# Editing a minibinder against a Campylobacterales esterase

The starting design is a 64-residue minibinder with three helices, modelled against an esterase from Campylobacterales. It sits mostly on the target's loops.

Target sequence: MIIYIHGFASCGFGSKAQKFKEYFEEEIITISLPTIPNLAIDTLEQIIEFSLNKDENVYLIGSSLGGFYGLYLANKYDLKAVLINPAVNPWNTLHRYEGVEFVTNYYDNSRFEFTQSHINSLKNYKVEDLKNPQNFITLLQEEDEVLDFNEAAIKLEDTELIVEEGGSHSFDGIERYFRKINSFFSF

Starting binder: SKYKVNLNMTADEIIELMAEAYRDGDSKGLRQVYADFQEQFPDASDEDKEEVKDALETMEINQQ

This is the structural model for those sequences.
């Protein structure tokens, strides 16, 4: 089973999640996560543990903040993961929401609080040492306008690191990697 | 462009047009709406400019 982990203020029915759903069909779930990090991690851990307890293989695909979660969970549970423009220091990127009354999810126009306490809680999921770097494919685009790609490239240098010239944070054309991802997960 | 900016649009209407491009996964369309807003609304209030810019940044951080 593949779990697609979406980014901050996104959802499981967003455009990138739907691209993965079209390709992997019944092999992938694209759930909408709670916005609060501790609740998002608890949700993902329950799904991972439920599947592992049934002797099912679990694989992760994470984008942006979902890449940060995917890195932590794959390292913790010894899983293969594909990380797409992953955040590795999300507390730096998300600090801009400190003092903002509400954040809008533009997929459904819902609004939520994201506090300094929530931002700080992300540090509980920081990976210091990768147990099995060979379990990871890291996909970066140099022109990512949201994240400094060098941060992920340095932290994840021992993984299968693929850095494309140009691009953007949205990683347009991710479909180019679908066959590689499929082979990596042994489908 | 599928996402056409008109001079009579409010900031909220601009943001909704950006959100349509965003939900469609059209990153180029999203950025083009913002660029057209900047070009066609140079006299927008600072509050409106900030609101539209914050929406763009939130959509860009929300990597699908």
């Amino acid at each position: 089973m593949i779990i697609y982990i979406h980014g901050f203020a996104s959802c499981g029915f967003g455009s990138k999640a739907q691209k993965f759903k079209e390709y992997f069909e019944e092999e992938i779930i694209t759930i909408s996560l709670p916005t609060i990090p501790n609740l998002a991690i608890d949700t993902l851990e329950q799904i991972i543990e439920f599947s592992l307890n049934k002797d099912e293989n679990v694989y992760l695909i994470g984008s942006s903040l979902g890449g940060f979660y995917g890195l932590y969970l794959a390292n913790k549970y010894d899983l293969k993961a594909v990380l797409i423009n992953p955040a590795v220091n999300p507390w730096n990127t998300l600090h801009r929401y400190e003092g903002v009354e509400f954040v809008t999810n533009y997929y459904d126009n819902s609004r939520f609080e994201f506090t300094q306490s929530h931002i700080n809680s992300l540090k509980n999921y920081k990976v210091e040492d990768l147990k099995n770097p060979q379990n990871f494919i890291t996909l970066l685009q140099e022109e990512d306008e949201v994240l400094d790609f060098n941060e992920a490239a340095i932290k994840l240098e021992d993984t299968e690191l693929i850095v494309e010239e140009g691009g953007s944070h949205s990683f347009d054309g991710i479909e180019r990697y679908f066959r590689k991802i499929n082979s990596f997960f042994s489908f | 462009s599928k996402y056409k900016v008109n001079l009579n649009m409010t900031a909220d209407e601009i943001i909704e047009l950006m959100a349509e491009a965003y939900r469609d996964g059209d990153s180029k369309g999203l950025r083009q709406v913002y660029a057209d807003f900047q070009e066609q609304f140079p006299d927008a209030s600072d509050e409106d400019k900030e609101e539209v810019k914050d929406a763009l940044e939130t959509m860009e951080i929300n990597q699908q």

From binder helix 1, I15, A19, Y22 and R23 gather around target Y106, with Y22 and R23 also reaching Y107. Helix 2 adds polar links, including a salt bridge from R31 to target E145. Helix 3 runs past target R96, Y97 and Y106 toward F8 and A9, and ends in a short tail near target S64 and S170.

The structures and binding effects described here all come from computer prediction, and none is an experimental result. Each step edits the best design so far, called the baseline, and is judged against it.

## Q64V

What happens when the binder's last residue changes from glutamine to valine? The edit is predicted to stabilize the complex, and it joins the baseline.

The glutamine only brushes the target, whereas valine settles against target K16, S63, S64 and H169. A compact, branched side chain has less freedom to lose on binding than a long polar one, which may help it anchor the tail.

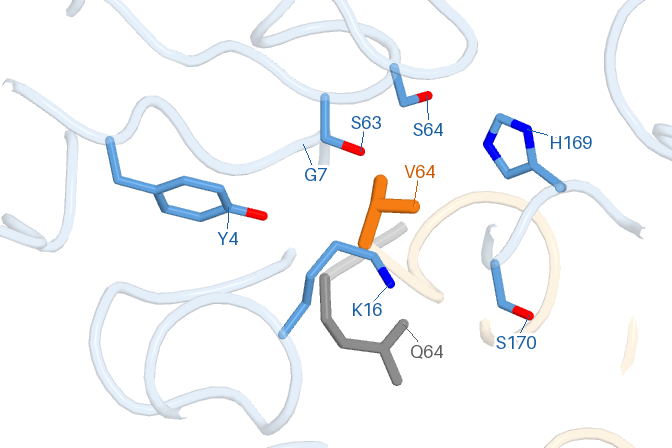
Q64V near target K16, S63, S64 and H169, with the old side chain in gray, the new one in orange and target residues in blue. These views use one predicted model apiece and draw its polar contacts as dashes; the description keeps to bonds found in a majority of the models.

## V64P

How does proline fare at the same position? This version is expected to be a weaker binder, so valine stays.

Proline makes a backbone hydrogen bond to target K16 but gives up valine's close fit against K16, S63, S64 and H169. Its ring also restricts the backbone and removes the amide hydrogen, and the new bond apparently does not repay these costs.

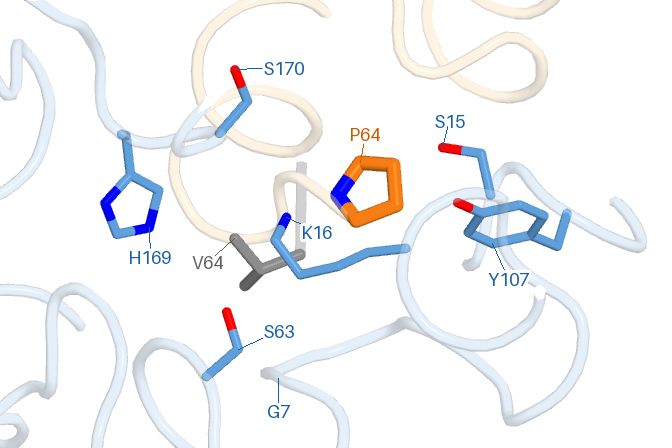
V64P with target G7, K16, S63 and H169.

## R23Y

What does tyrosine do in place of arginine in helix 1? It is predicted to destabilize the complex severely, and R23 is retained.

The arginine donates a hydrogen bond to the backbone of target Y106 and lies against Y107. With tyrosine, the binder cannot be placed reliably, so its new contacts are unknown. A rigid ring may be unable to copy arginine's pairing of a flexible stem with a hydrogen-bonding tip.

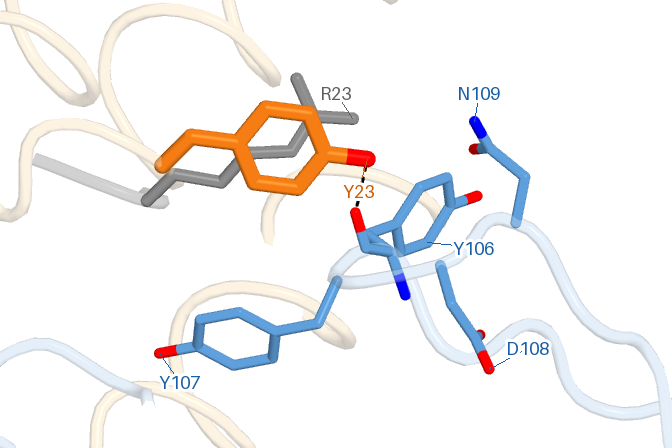
R23Y beside target Y106, Y107, D108 and N109.

## M59F

Does phenylalanine suit position 59 in helix 3 better than methionine? The edited design is expected to be a weaker binder and is set aside.

Both side chains touch target Y106, and binder T58 even gains a hydrogen bond to target R96. The contacts therefore leave the decline unexplained, though flexible methionine may adapt to the tyrosine more easily.

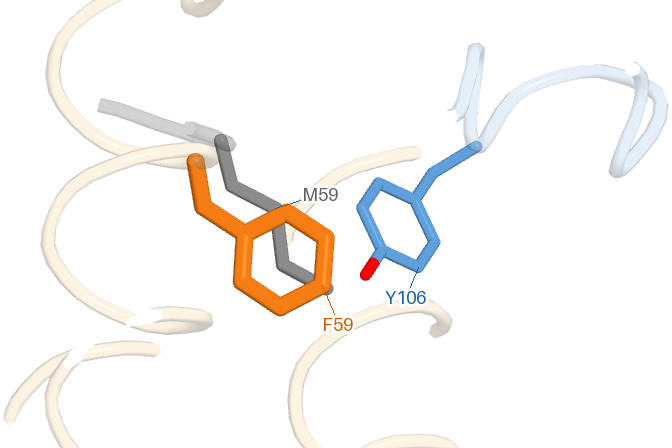
M59F next to target Y106.

## A55I

What follows when alanine 55 in helix 3 grows into isoleucine? A much weaker binder is expected, and the baseline stands.

The alanine only grazes target Y106, and the isoleucine version has no trustworthy placement on the target. One possibility is that there is little room here, so added bulk disturbs how the binder's helices sit.

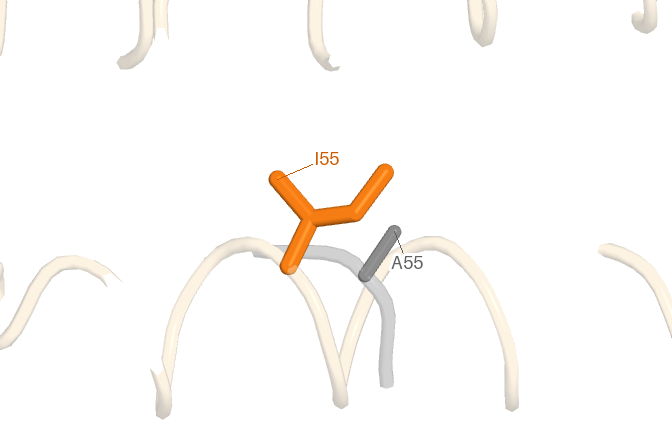
A55I with the old binder laid onto the new pose and no target residue close enough to draw.

## Y22F

What comes of removing the hydroxyl from tyrosine 22 in helix 1? The change is predicted to stabilize the complex, making Q64V/Y22F the baseline.

The ring rests against target Y106 and Y107 either way. Elsewhere, the backbone of binder N62 gains a hydrogen bond to target S10, and binder V64 bonds backbone to backbone with target G7. Binder S27 loses its bond to target S170, and binder I61 leaves target Y97. The ring seems sufficient at position 22, and the benefit may come from a reseating of the binder's C-terminal end.

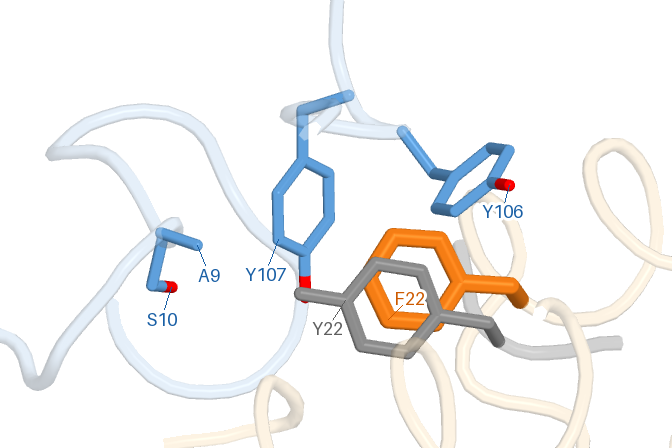
Y22F with target A9, S10, Y106 and Y107.

## T58N

Does it matter if threonine 58 in helix 3 becomes asparagine? Predicted stability is about the same, so threonine remains.

In this baseline, the threonine leans on target Y106. Asparagine instead forms a hydrogen bond to target Y97, while binder V64 loses its backbone bond to target G7. The gains and losses plausibly cancel.

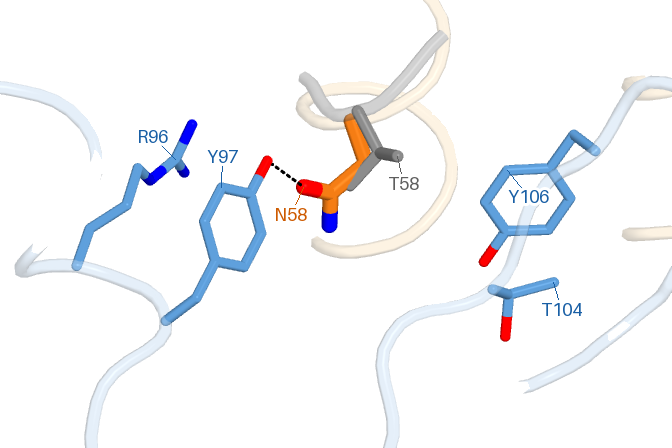
T58N among target R96, Y97, T104 and Y106.

## N62L

How does the design respond to leucine in place of asparagine at the end of helix 3? The edit is predicted to destabilize the complex greatly and is dropped.

Asparagine touches target A9 and bonds through its backbone to S10. Leucine trades both for contact with target F8, and a new contact between binder A19 and target Y106 does not rescue it. Its bulk probably keeps the helix end from seating against this loop.

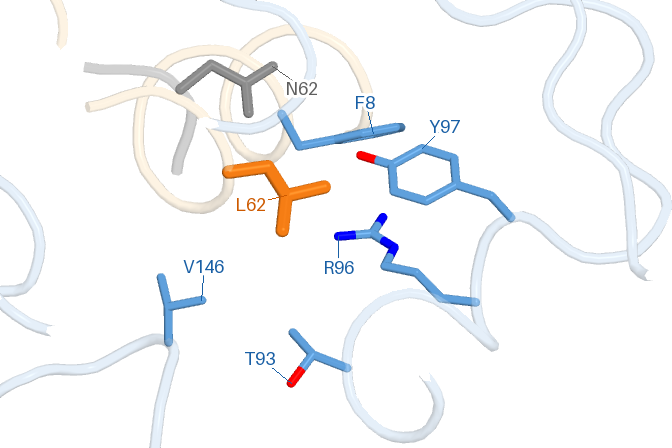
N62L with the old binder laid onto the new pose, showing target F8, R96, Y97 and V146.

## Q63M

What is the effect of swapping the tail's glutamine 63 for methionine? The result is expected to be a weaker binder, and Q63 is kept.

Either residue makes only glancing contact with target K16, Y107 and S170. Binder I61 gains contact with target R96, but the backbone bonds from binder N62 to target S10 and from binder V64 to target G7 disappear. The cost seems to fall on the edited residue's neighbours.

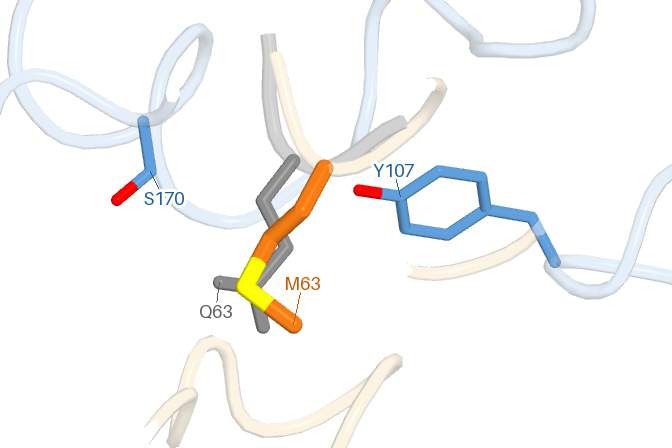
Q63M near target Y107 and S170.

## N62A

What if asparagine 62 becomes alanine? This design is expected to be a much stronger binder, and the baseline is now Q64V/Y22F/N62A.

Alanine preserves the contact with target A9 and the backbone bond to S10. Further away, binder A19 meets target Y106, binder S27 bonds to target D172, and binder E57 lies against target R96. Set beside leucine, this suggests that a small side chain lets the whole binder seat better. Alanine's preference for helices may also help.

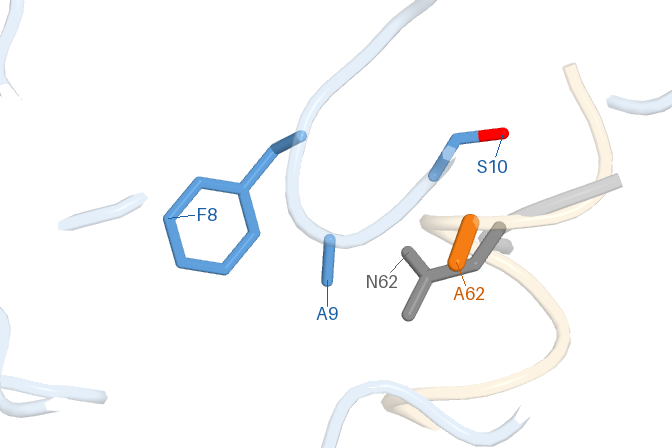
N62A beside target F8, A9 and S10.

## A55L

Does leucine behave differently from isoleucine at position 55? It too is predicted to destabilize the complex sharply, so alanine stays.

Leucine reaches target Y106 more fully than alanine does, but binder I15 and T58 both lose their hold on that ring. Since leucine is comfortable in helices, size is a likelier problem for both replacements than isoleucine's branching near the backbone.

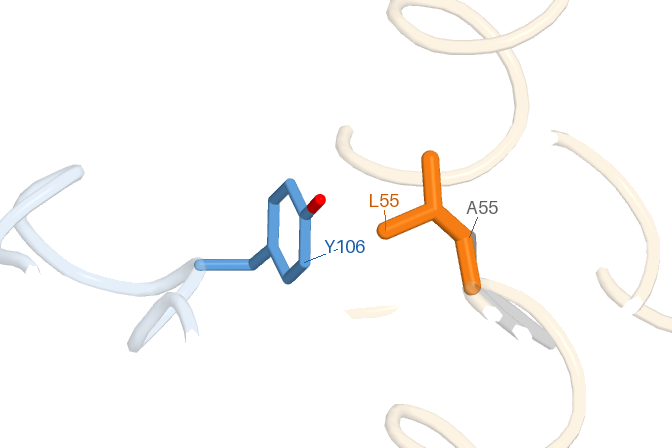
A55L next to target Y106.

## A62G

What happens when position 62 shrinks further, to glycine? Binding is expected to be about as strong as before, and the baseline keeps alanine.

The backbone bond to target S10 survives, although the contact with target A9 goes and binder V64 parts from target H169. Alanine's methyl group thus looks dispensable, and its advantage over asparagine and leucine probably lies mostly in being small.

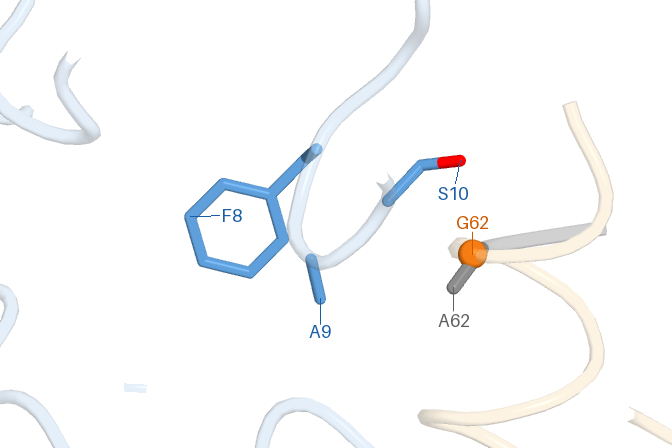
A62G with target F8, A9 and S10.

## I61P

How does proline serve in place of isoleucine 61, late in helix 3? It is expected to give a far weaker binder and is not carried forward.

Isoleucine nestles among target F8, Y97 and V146. Proline keeps only V146 and adds a backbone hydrogen bond to target H169. The bonds from binder T58 to target Y97 and from binder V64 to target G7 are lost. Poorer coverage of this hydrophobic patch and a distorted helix could both contribute.

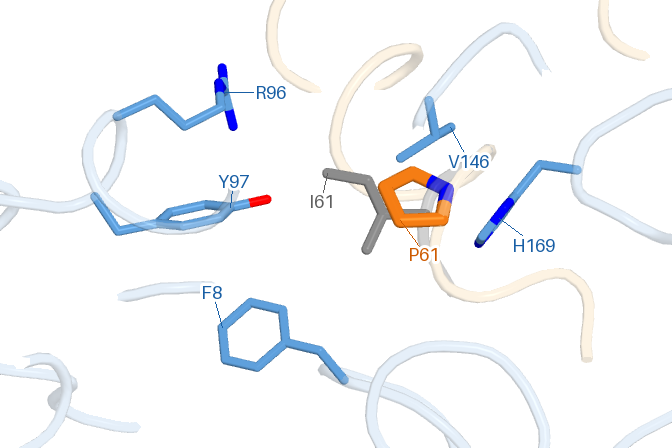
I61P among target F8, Y97, V146 and H169.

## I61L

And what of leucine at position 61? The complex is predicted to be about equally stable, which leaves isoleucine in place.

Leucine retains target F8 and V146 but not Y97. Together with the proline result, this suggests that the position needs a sizeable hydrophobic residue compatible with a helix, with some latitude in its shape.

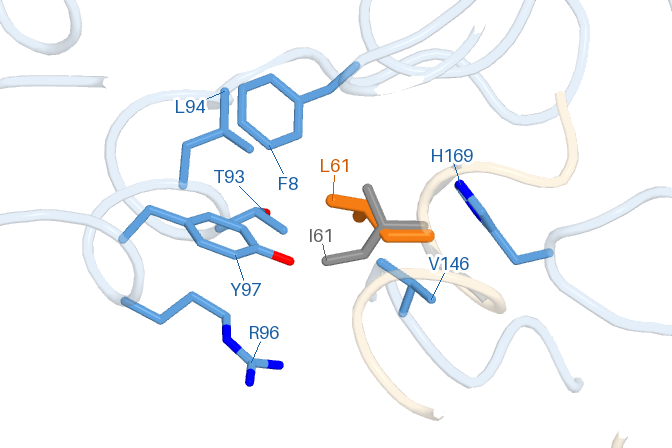
I61L among target F8, L94, Y97 and V146.

## E57Q

What does removing the charge from glutamate 57 in helix 3 do? Predicted binding is essentially unchanged, and E57 remains.

Glutamate lies along target R96 and forms a salt bridge with it. Glutamine keeps the close contact and substitutes a hydrogen bond, so a neutral polar partner appears to serve this arginine about as well.

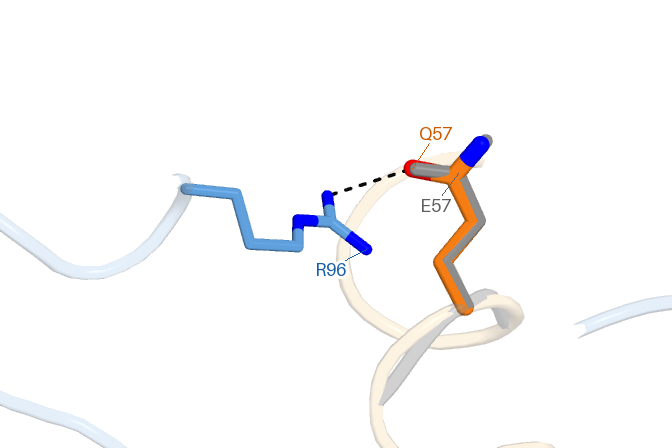
E57Q beside target R96.

## I15W

How does tryptophan compare with isoleucine at position 15 in helix 1? The edit is predicted to destabilize the complex, so I15 is retained.

Both residues contact target Y106. With tryptophan, binder R23 gains a hydrogen bond to target N109, but binder A19 loses touch with Y106. The large ring may disturb the fit of its neighbours around the tyrosine.

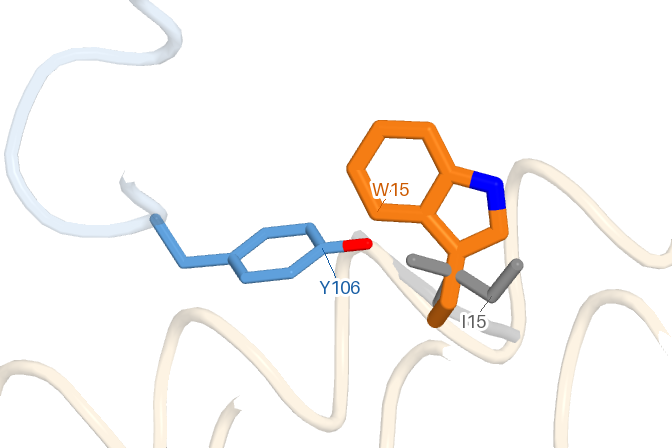
I15W next to target Y106.

## The design with Y22F/N62A/Q64V

The best design overall carries Y22F/N62A/Q64V. It is expected to be a much stronger binder than the starting design, and its interface is modelled with confidence.

Final binder: SKYKVNLNMTADEIIELMAEAFRDGDSKGLRQVYADFQEQFPDASDEDKEEVKDALETMEIAQV

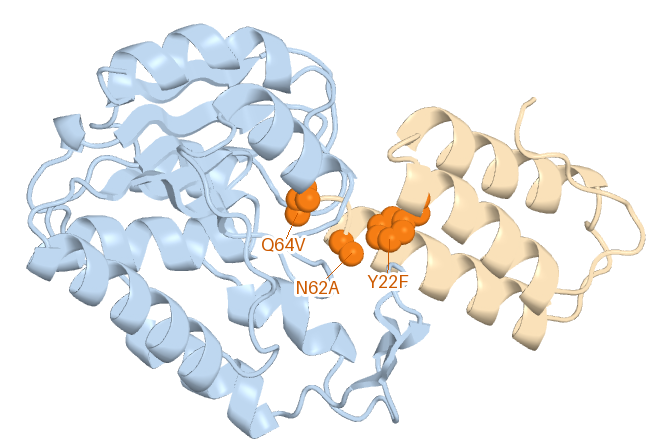
The whole final complex, with the target in pale blue, the binder in pale orange and the side chains of Y22F/N62A/Q64V as orange spheres.

## What this target wants from a binder

Around target Y106 and Y107, the predictions favor a closely fitted, mostly nonpolar cradle made of binder I15, A19, F22, T58 and M59, with R23 bonding to the target backbone. Position 22 does better without the hydroxyl, and position 58 tolerates asparagine.

At the binder's C-terminal end, they favor isoleucine or leucine at 61 against target F8 and V146, alanine or glycine at 62 with its backbone bonded to target S10, glutamine at 63, and a compact valine at 64 near target S63 and H169. Target R96 accepts either glutamate or glutamine at binder position 57. The polar links from binder S27 and R31 to target D172 and E145 are present, but no edit tests them directly.

The predictions argue against extra bulk at binder positions 55 and 62, aromatic replacements at 15, 23 and 59, methionine at 63, and proline at 61 or 64.